# Changing a minibinder against a phage tail tube protein

The target is a phage tail tube protein from Bacillota.

Target sequence: MIKINGVTIPSPSSYQVNLQDINRVERNANGNTIIERIATKRKIDMSWNYLSQSDLAIVLQAISGVFFNVEYVDPQDGSLKTGTFYSGDRKAGALDYQDGVMRWKDSGFSISER

Starting binder sequence: GFEEKWEEEEKKMEKSLKKPAKQFLKLLKKLKKKGKKSKSELKEMAKEFMKPFRLFAKAGLPPEIAEELISELEKKIEEVLNS

Predicted structure:
């Protein structure tokens, strides 16, 4: 579903592609607000209910560079998109240990389009 | 200012990492007290926990701060295993 620099990422349990408008806002001589759309950028928020130790390492290594290429499916139209992204917020989550198995609960990552 | 924003992001990242570190130390202490896992088994669990922990610390913190956090946790783990 999601590839970062060609590496397939473990499927997230929650996945959102958000649009972020970058605008210039001014007032004209009449006092009216003028809005100019400069750009529209994507932000992808991902989270996992549980990740194994090795799967978490895969995700962390994939987003370790300053910029990285992302191939993803846009949920609005089902089309495959690509772009250059950088890492935003990182959430390690909490340690979970059940039946002798150690996992990371509620890990989450945000990545933003360049 | 800008320096205050930077320090706030570092503190948030540090706090995010300290929670699972404390949880792991508590888990180690609990398992050692139960006596059902050998020291070798507990060492292996610690090695597996430290893999993603190091990656998080190095990705989110300045290198010197990350190494201090990693070293501090490794020391505390050894204290638990040898207690």
């Amino acid at each position: 579903m999601i590839k970062i620099n060609g590496v397939t990422i473990p499927s997230p349990s929650s996945y959102q592609v958000n649009l972020q408008d970058i605008n210039r806002v001014e007032r004209n001589a009449n006092g009216n607000t003028i809005i100019e759309r400069i750009a529209t950028k994507r932000k992808i928020d991902m989270s996992w209910n549980y990740l194994s130790q090795s799967d978490l390492a895969i995700v962390l290594q994939a987003i370790s560079g300053v910029f990285f290429n992302v191939e993803y499916v846009d949920p609005q139209d089902g089309s495959l998109k690509t772009g250059t992204f950088y890492s935003g917020d990182r959430k390690a989550g909490a340690l979970d240990y059940q039946d002798g198995v150690m996992r990371w609960k509620d890990s989450g990552f945000s990545i933003s389009e360049r | 200012g800008f320096e205050e924003k930077w320090e706030e992001e570092e503190k948030k990242m540090e706090k995010s990492l300290k929670k699972p570190a404390k949880q792991f130390l508590k888990l180690l202490k609990k398992l050692k007290k139960k006596g059902k896992k050998s020291k070798s088994e507990l060492k292996e669990m610690a090695k597996e926990f430290m893999k993603p922990f190091r990656l998080f610390a190095k990705a989110g913190l300045p290198p010197e701060i990350a190494e201090e956090l990693i070293s501090e946790l490794e020391k505390k783990i050894e204290e638990v295993l040898n207690s």

All structures and binding outcomes here are computed predictions, not measurements.

## Candidate 1

The S16M+P52F+L55I+G60N variant is predicted to bind the target worse than the starting design, which remains the working design. On binder helix 2, Pro52 originally rests against target Gln53, Leu56 and Trp104, and binder Leu55 against target Ala57, Leu60 and Gln61. The variant has no reliable placement. A bulky phenylalanine may crowd the proline's site, though any of the changes could be responsible.

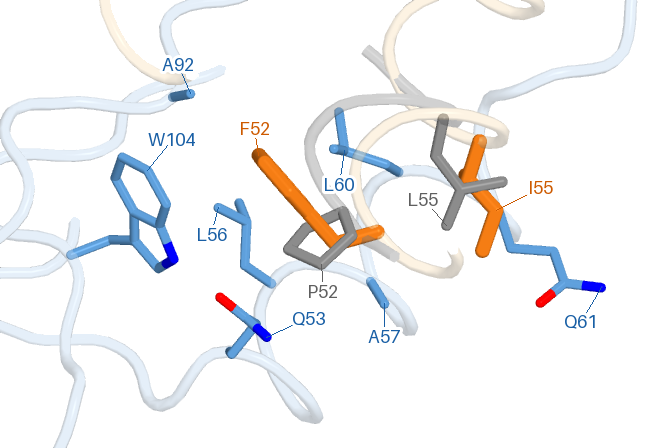
P52F+L55I near target Leu56, Leu60 and Trp104, with old side chains gray, new ones orange and target residues blue. Throughout, dashed lines are the polar contacts of just the one model drawn; only those that persist from model to model count as bonds in the text.

## Candidate 2

The L31M+F49N form is predicted to grip the target far less tightly and is dropped. In the working design, binder Leu31 meets target Tyr97, and binder Phe49 lies against target Leu95, Met102 and Trp104. No dependable complex emerges, but polar asparagine is plausibly a poor match for that greasy patch.

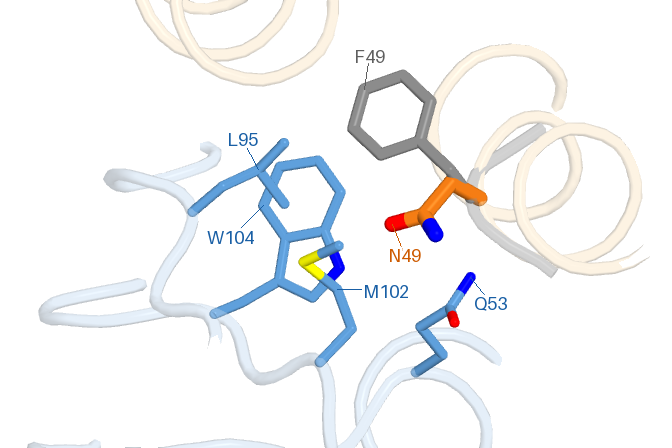
F49N beside target Leu95, Met102 and Trp104.

## Candidate 3

With F49L, binding is expected to increase, and this becomes the working design. The binder's new helix 2 leucine keeps target Leu95 and Trp104 but gives up Met102. Binder Pro20 gains contact with target Leu95, while binder Glu48 loses a backbone hydrogen bond to target Gln53. The patch apparently accepts a hydrophobic side chain without an aromatic ring.

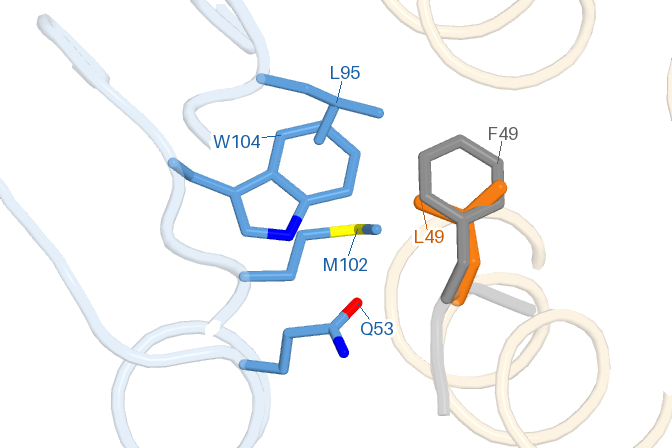
F49L beside target Leu95, Met102 and Trp104.

## Candidate 4

The P52V+A59W variant is predicted to bind about as well, so neither change is kept. Binder Val52 retains target Leu56 and Trp104 and adds Gln53. Binder Trp59 keeps alanine's contacts with target Arg90 and extends to Leu60, Ile63 and Ser64. Losses elsewhere, including binder Ser16's hydrogen bond to target Ala92, may offset the extra packing.

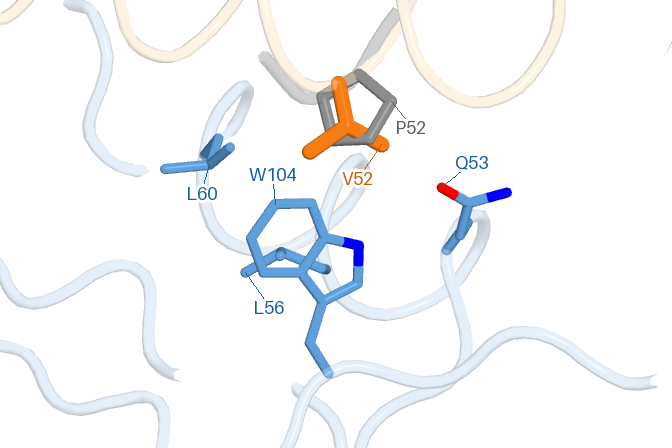
P52V near target Gln53, Leu56 and Trp104.

## Candidate 5

The S16Q+K19R form is modelled as gripping more tightly, and both helix 1 changes carry forward. Binder Gln16 donates a hydrogen bond to the backbone of target Ala92 or accepts one from it, as serine does. Binder Arg19 makes no lasting contact, where lysine grazes target Gly93 and Ala94. These contacts do not explain the gain.

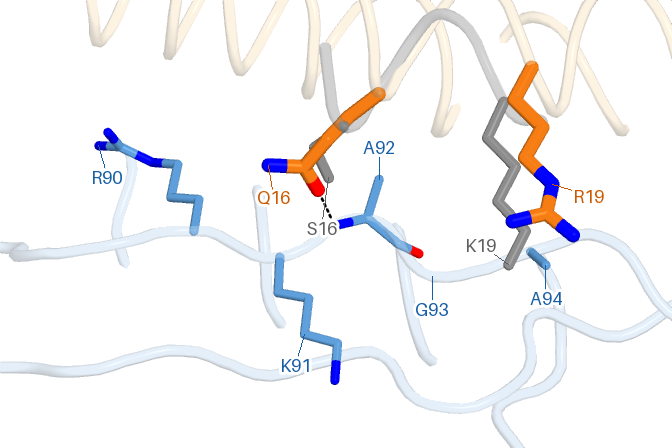
S16Q+K19R near target Ala92, Gly93 and Ala94.

## Candidate 6

With M13Q+L27F+L49F+P52K, binding is expected to fall sharply, and the working design stands. Beforehand, binder Met13 leans on target Arg90 and binder Leu27 on target Tyr97; afterward, the binder's placement is uncertain. One possible cost is putting a charged lysine against hydrophobic target Leu56 and Trp104.

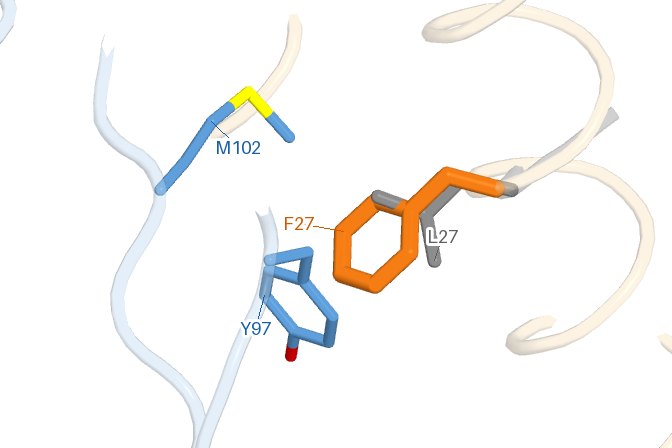
L27F near target Tyr97 and Met102, with the variant laid onto the earlier design's pose.

## Candidate 7

The K26E+F56W variant is predicted to bind worse and is set aside. Binder position 26 stays off the interface. On helix 2, the larger Trp56 keeps target Leu56, Leu60, Lys91 and Ala92, adds Arg90 and Trp104, and loses Phe109. Either the altered fit or the charge reversal could be the cause.

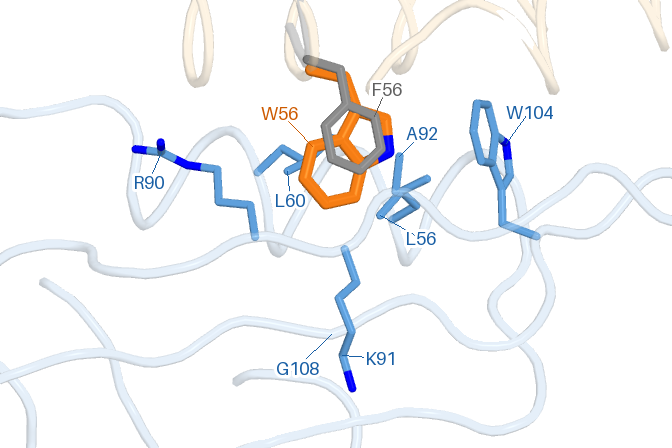
F56W among target Leu56, Leu60, Arg90 and Trp104.

## Candidate 8

The E9N+L31F+L55F+F56L form is predicted to grip far less tightly and is discarded. Replacing binder Glu9 removes a like charge near target Asp89, yet no trustworthy complex results. Leucine may underfill binder Phe56's site between the target's helix and strands, or the new rings may crowd their surroundings.

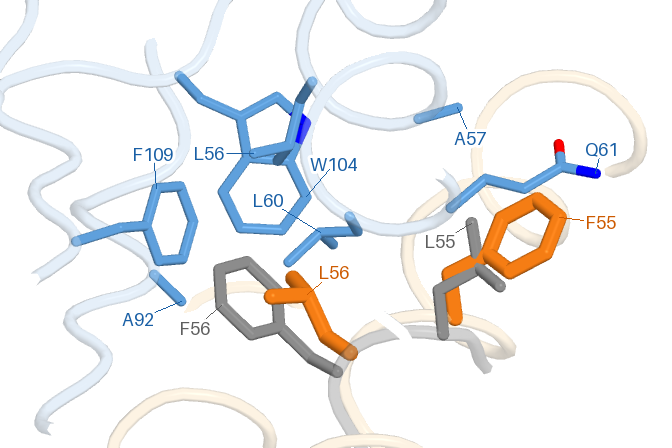
L55F+F56L near target Leu56, Leu60, Gln61 and Phe109.

## Candidate 9

With K11E, binding is expected to stay level, and the working design keeps Lys11. Neither side chain at this helix 1 position steadily touches the target, which probably explains why reversing the charge matters so little.

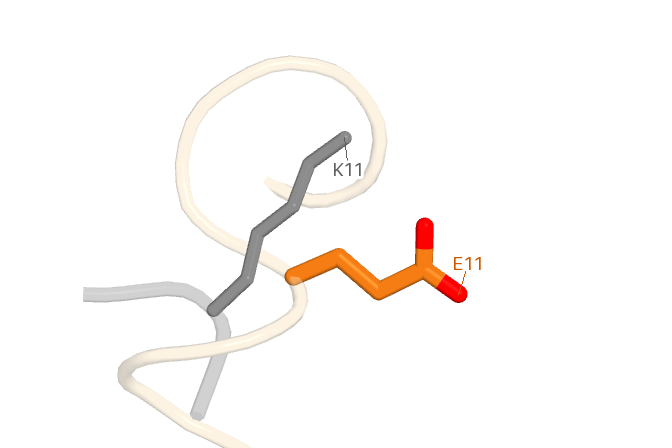
K11E, with no target residue close enough to draw.

## Candidate 10

The L31P+L55Q variant is predicted to bind far worse and is not kept. The binder's original leucines cover target Tyr97 and the helix surface around target Leu60, and the variant cannot be placed reliably. Proline may disrupt helix 1, since it lacks a backbone amide hydrogen, while glutamine makes a packing position polar.

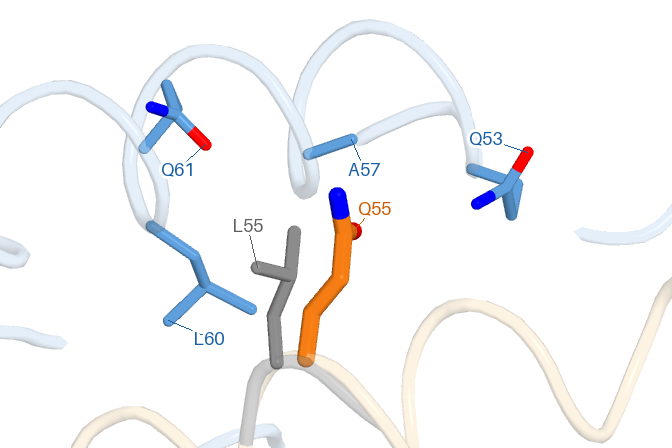
L55Q beside target Ala57, Leu60 and Gln61.

## Candidate 11

The F24L+L49F+L55M+A59Q form is predicted to grip more tightly and becomes the working design. Binder Leu24 keeps target Leu95 but releases Met102, which binder Phe49 and Met45 pick up. In effect, an aromatic ring moves from helix 1 to helix 2. Binder Met55 covers the same residues as leucine.

Where binder Ala59 only rests on target Arg90, Gln59 hydrogen bonds to that arginine and to the backbone of target Leu60, and touches target Ser64. These polar links may help, but no change is tested alone.

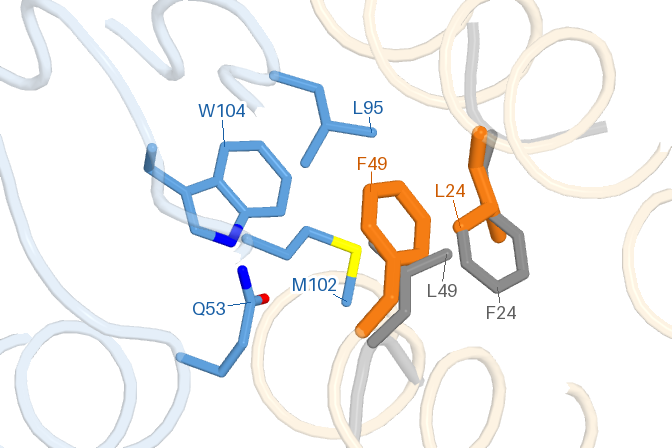
F24L+L49F near target Leu95, Met102 and Trp104.

## Candidate 12

With R19F+L27V+L31F+F49D, binding is expected to drop steeply, so the working design holds. Binder Leu27 and Leu31, both partners of target Tyr97, are replaced, and no credible arrangement emerges. Aspartate is a likely liability: burying its charge against target Leu95, Met102 and Trp104 would strip away water without offering a countercharge.

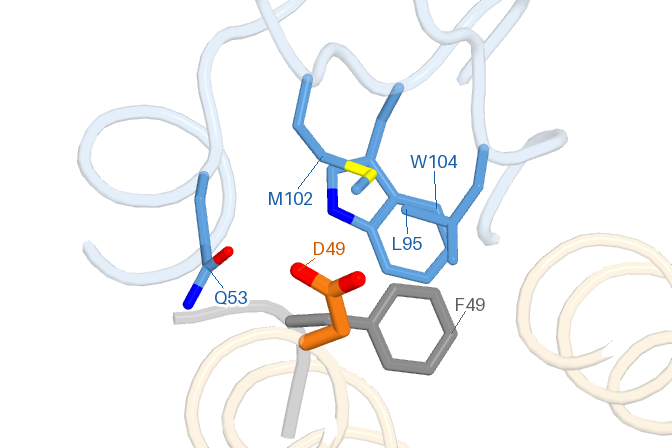
F49D beside target Leu95, Met102 and Trp104.

## Candidate 13

The Q23Y+L27T+F49L+F56V variant is predicted to bind far worse and is dropped. Binder Gln23 ordinarily hydrogen bonds to the backbone of target Leu95. The new contacts are uncertain, but tyrosine may forfeit that bond, and valine is probably too short to fill binder Phe56's broad site.

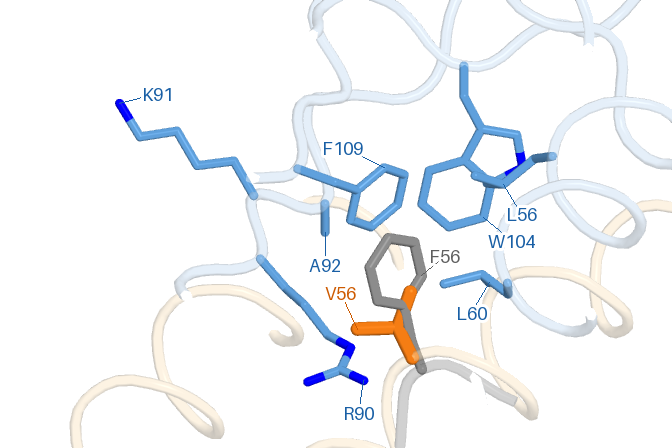
F56V near target Leu56, Leu60 and Phe109, with the variant laid onto the earlier design's pose.

## Candidate 14

The L24F+L27S+L31V+Q59M form is modelled as gripping far less tightly and is rejected. Binder Phe24 regains target Met102 as binder Met45 loses it. Binder Val31 still meets target Tyr97, but binder Ser27 only brushes it. Binder Met59 lies against target Leu60, Ile63 and Arg90 without glutamine's hydrogen bonds. Both the thinner cover on the tyrosine and the lost bonds plausibly contribute.

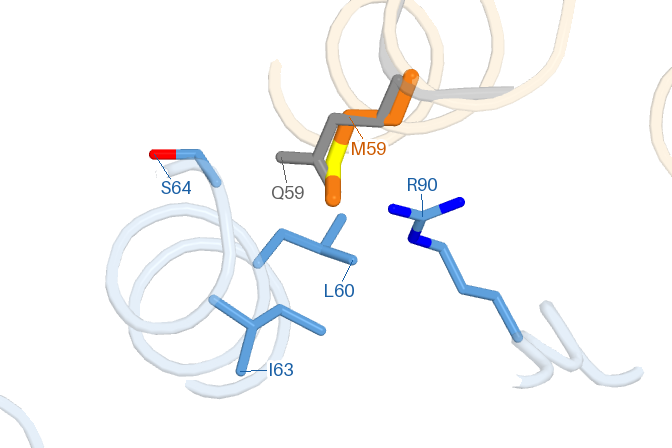
Q59M near target Leu60, Ile63, Ser64 and Arg90.

## Candidate 15

With A21G+F56W, binding is expected to decrease, and neither change is kept. Binder Trp56 retains all of phenylalanine's partners and adds target Arg90, so the contacts do not explain the loss. Binder position 21 has no steady partner, but flexible glycine could destabilize helix 1.

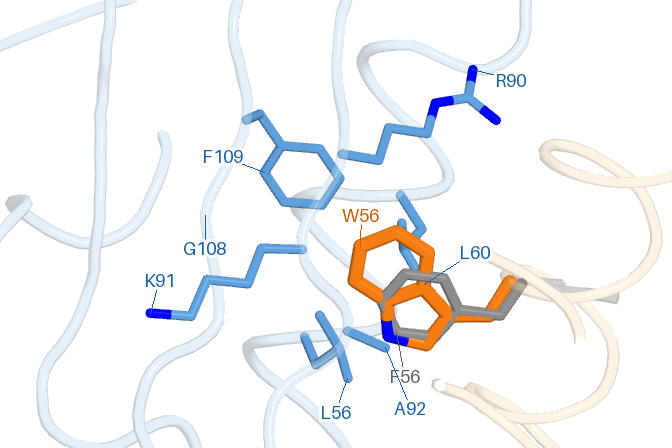
F56W among target Leu56, Leu60, Arg90 and Phe109.

## Candidate 16

The E9K+E44A+F56W+G60S variant is predicted to bind better and becomes the working design. On helix 1, binder Lys9 forms a salt bridge with target Asp89, where glutamate has no steady contact. Binder Trp56 again adds target Arg90, which binder Ser60 skims, and binder Ala44 stays clear of the target.

The charge pairing is an appealing explanation, since F56W also appears in candidates with weaker predicted binding, but its effect is not isolated.

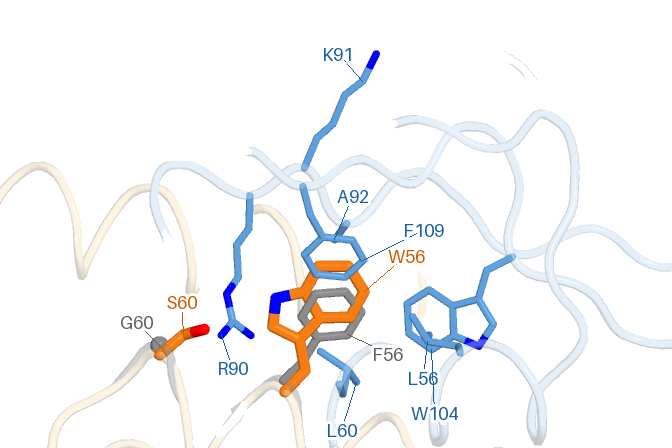
F56W+G60S near target Leu60, Arg90, Trp104 and Phe109.

## Candidate 17

The E8R+Q16N+R19K+W56F form is predicted to grip less tightly and is set aside. The binder's shorter Asn16 loses the hydrogen bond to target Ala92, and binder Phe56 lets go of target Leu56 and Trp104. Binder positions 8 and 19 make little or no contact, but binder Lys9 loses its salt bridge. Any of these losses could matter.

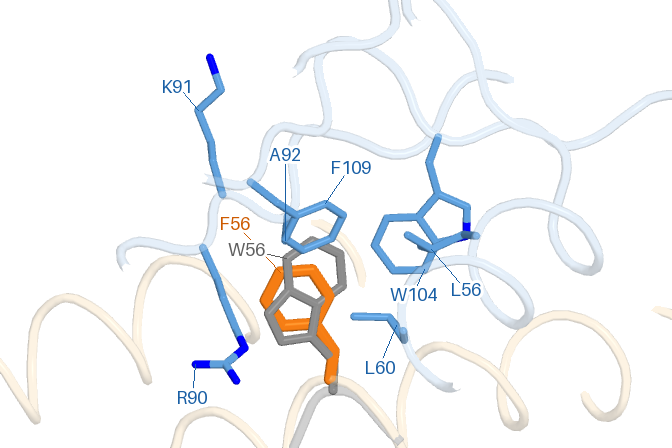
W56F among target Leu56, Leu60, Trp104 and Phe109.

## Candidate 18

With Q59E, binding is expected to decrease, so the binder keeps Gln59. Glutamate still touches target Ser64 and bonds to target Arg90 through its own backbone, and binder Ser60 gains a hydrogen bond to that arginine. However, the bond to target Leu60's backbone disappears, along with packing against Leu60 and Arg90. The likely reason is that glutamine's amide can donate a hydrogen bond to a backbone carbonyl, whereas charged glutamate cannot.

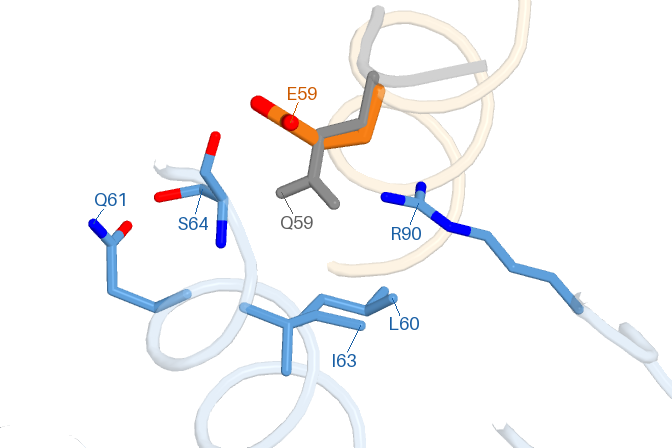
Q59E near target Leu60, Ser64 and Arg90.

## What the predictions favor

The best design is candidate 16, predicted to bind far better than the start, with a confidently modelled interface. It carries E9K+S16Q+K19R+F24L+E44A+L55M+F56W+A59Q+G60S.

Final binder sequence: GFEEKWEEKEKKMEKQLKRPAKQLLKLLKKLKKKGKKSKSELKAMAKEFMKPFRMWAKQSLPPEIAEELISELEKKIEEVLNS

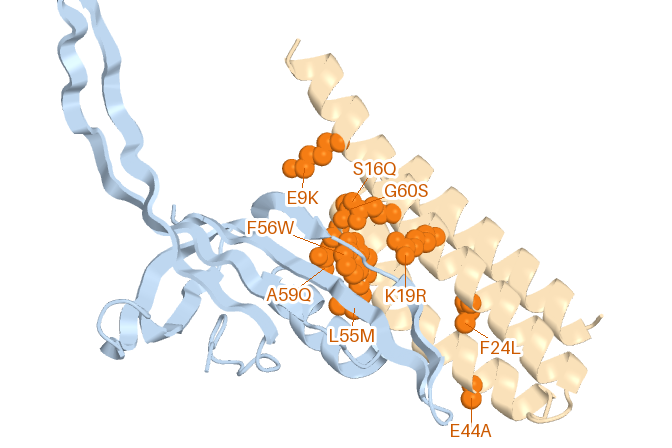
The final complex, with the target pale blue, the binder pale orange and side chains that differ from the start as orange spheres.

The predictions favor a hydrophobic center. Binder position 49 takes phenylalanine or leucine against target Leu95 and Trp104, supported by binder Pro20 and Leu24. Binder Leu27, Leu31 and Met45 cover target Tyr97. Along the target helix, the binder does best with compact proline or valine at 52, leucine or methionine at 55, and a large aromatic at 56.

Around that center, they favor polar partners: binder Gln16, Gln23 and Gln59 bond to the backbones of target Ala92, Leu95 and Leu60, respectively, and binder Lys9 pairs with target Asp89.

The clearest thing to avoid in the binder is glutamate at 59. On the weaker evidence of combined changes, the predictions also disfavor polar or charged residues at 49, 52 and 55, smaller side chains at 56, replacing Leu27 or Leu31, and adding glycine or proline to helix 1.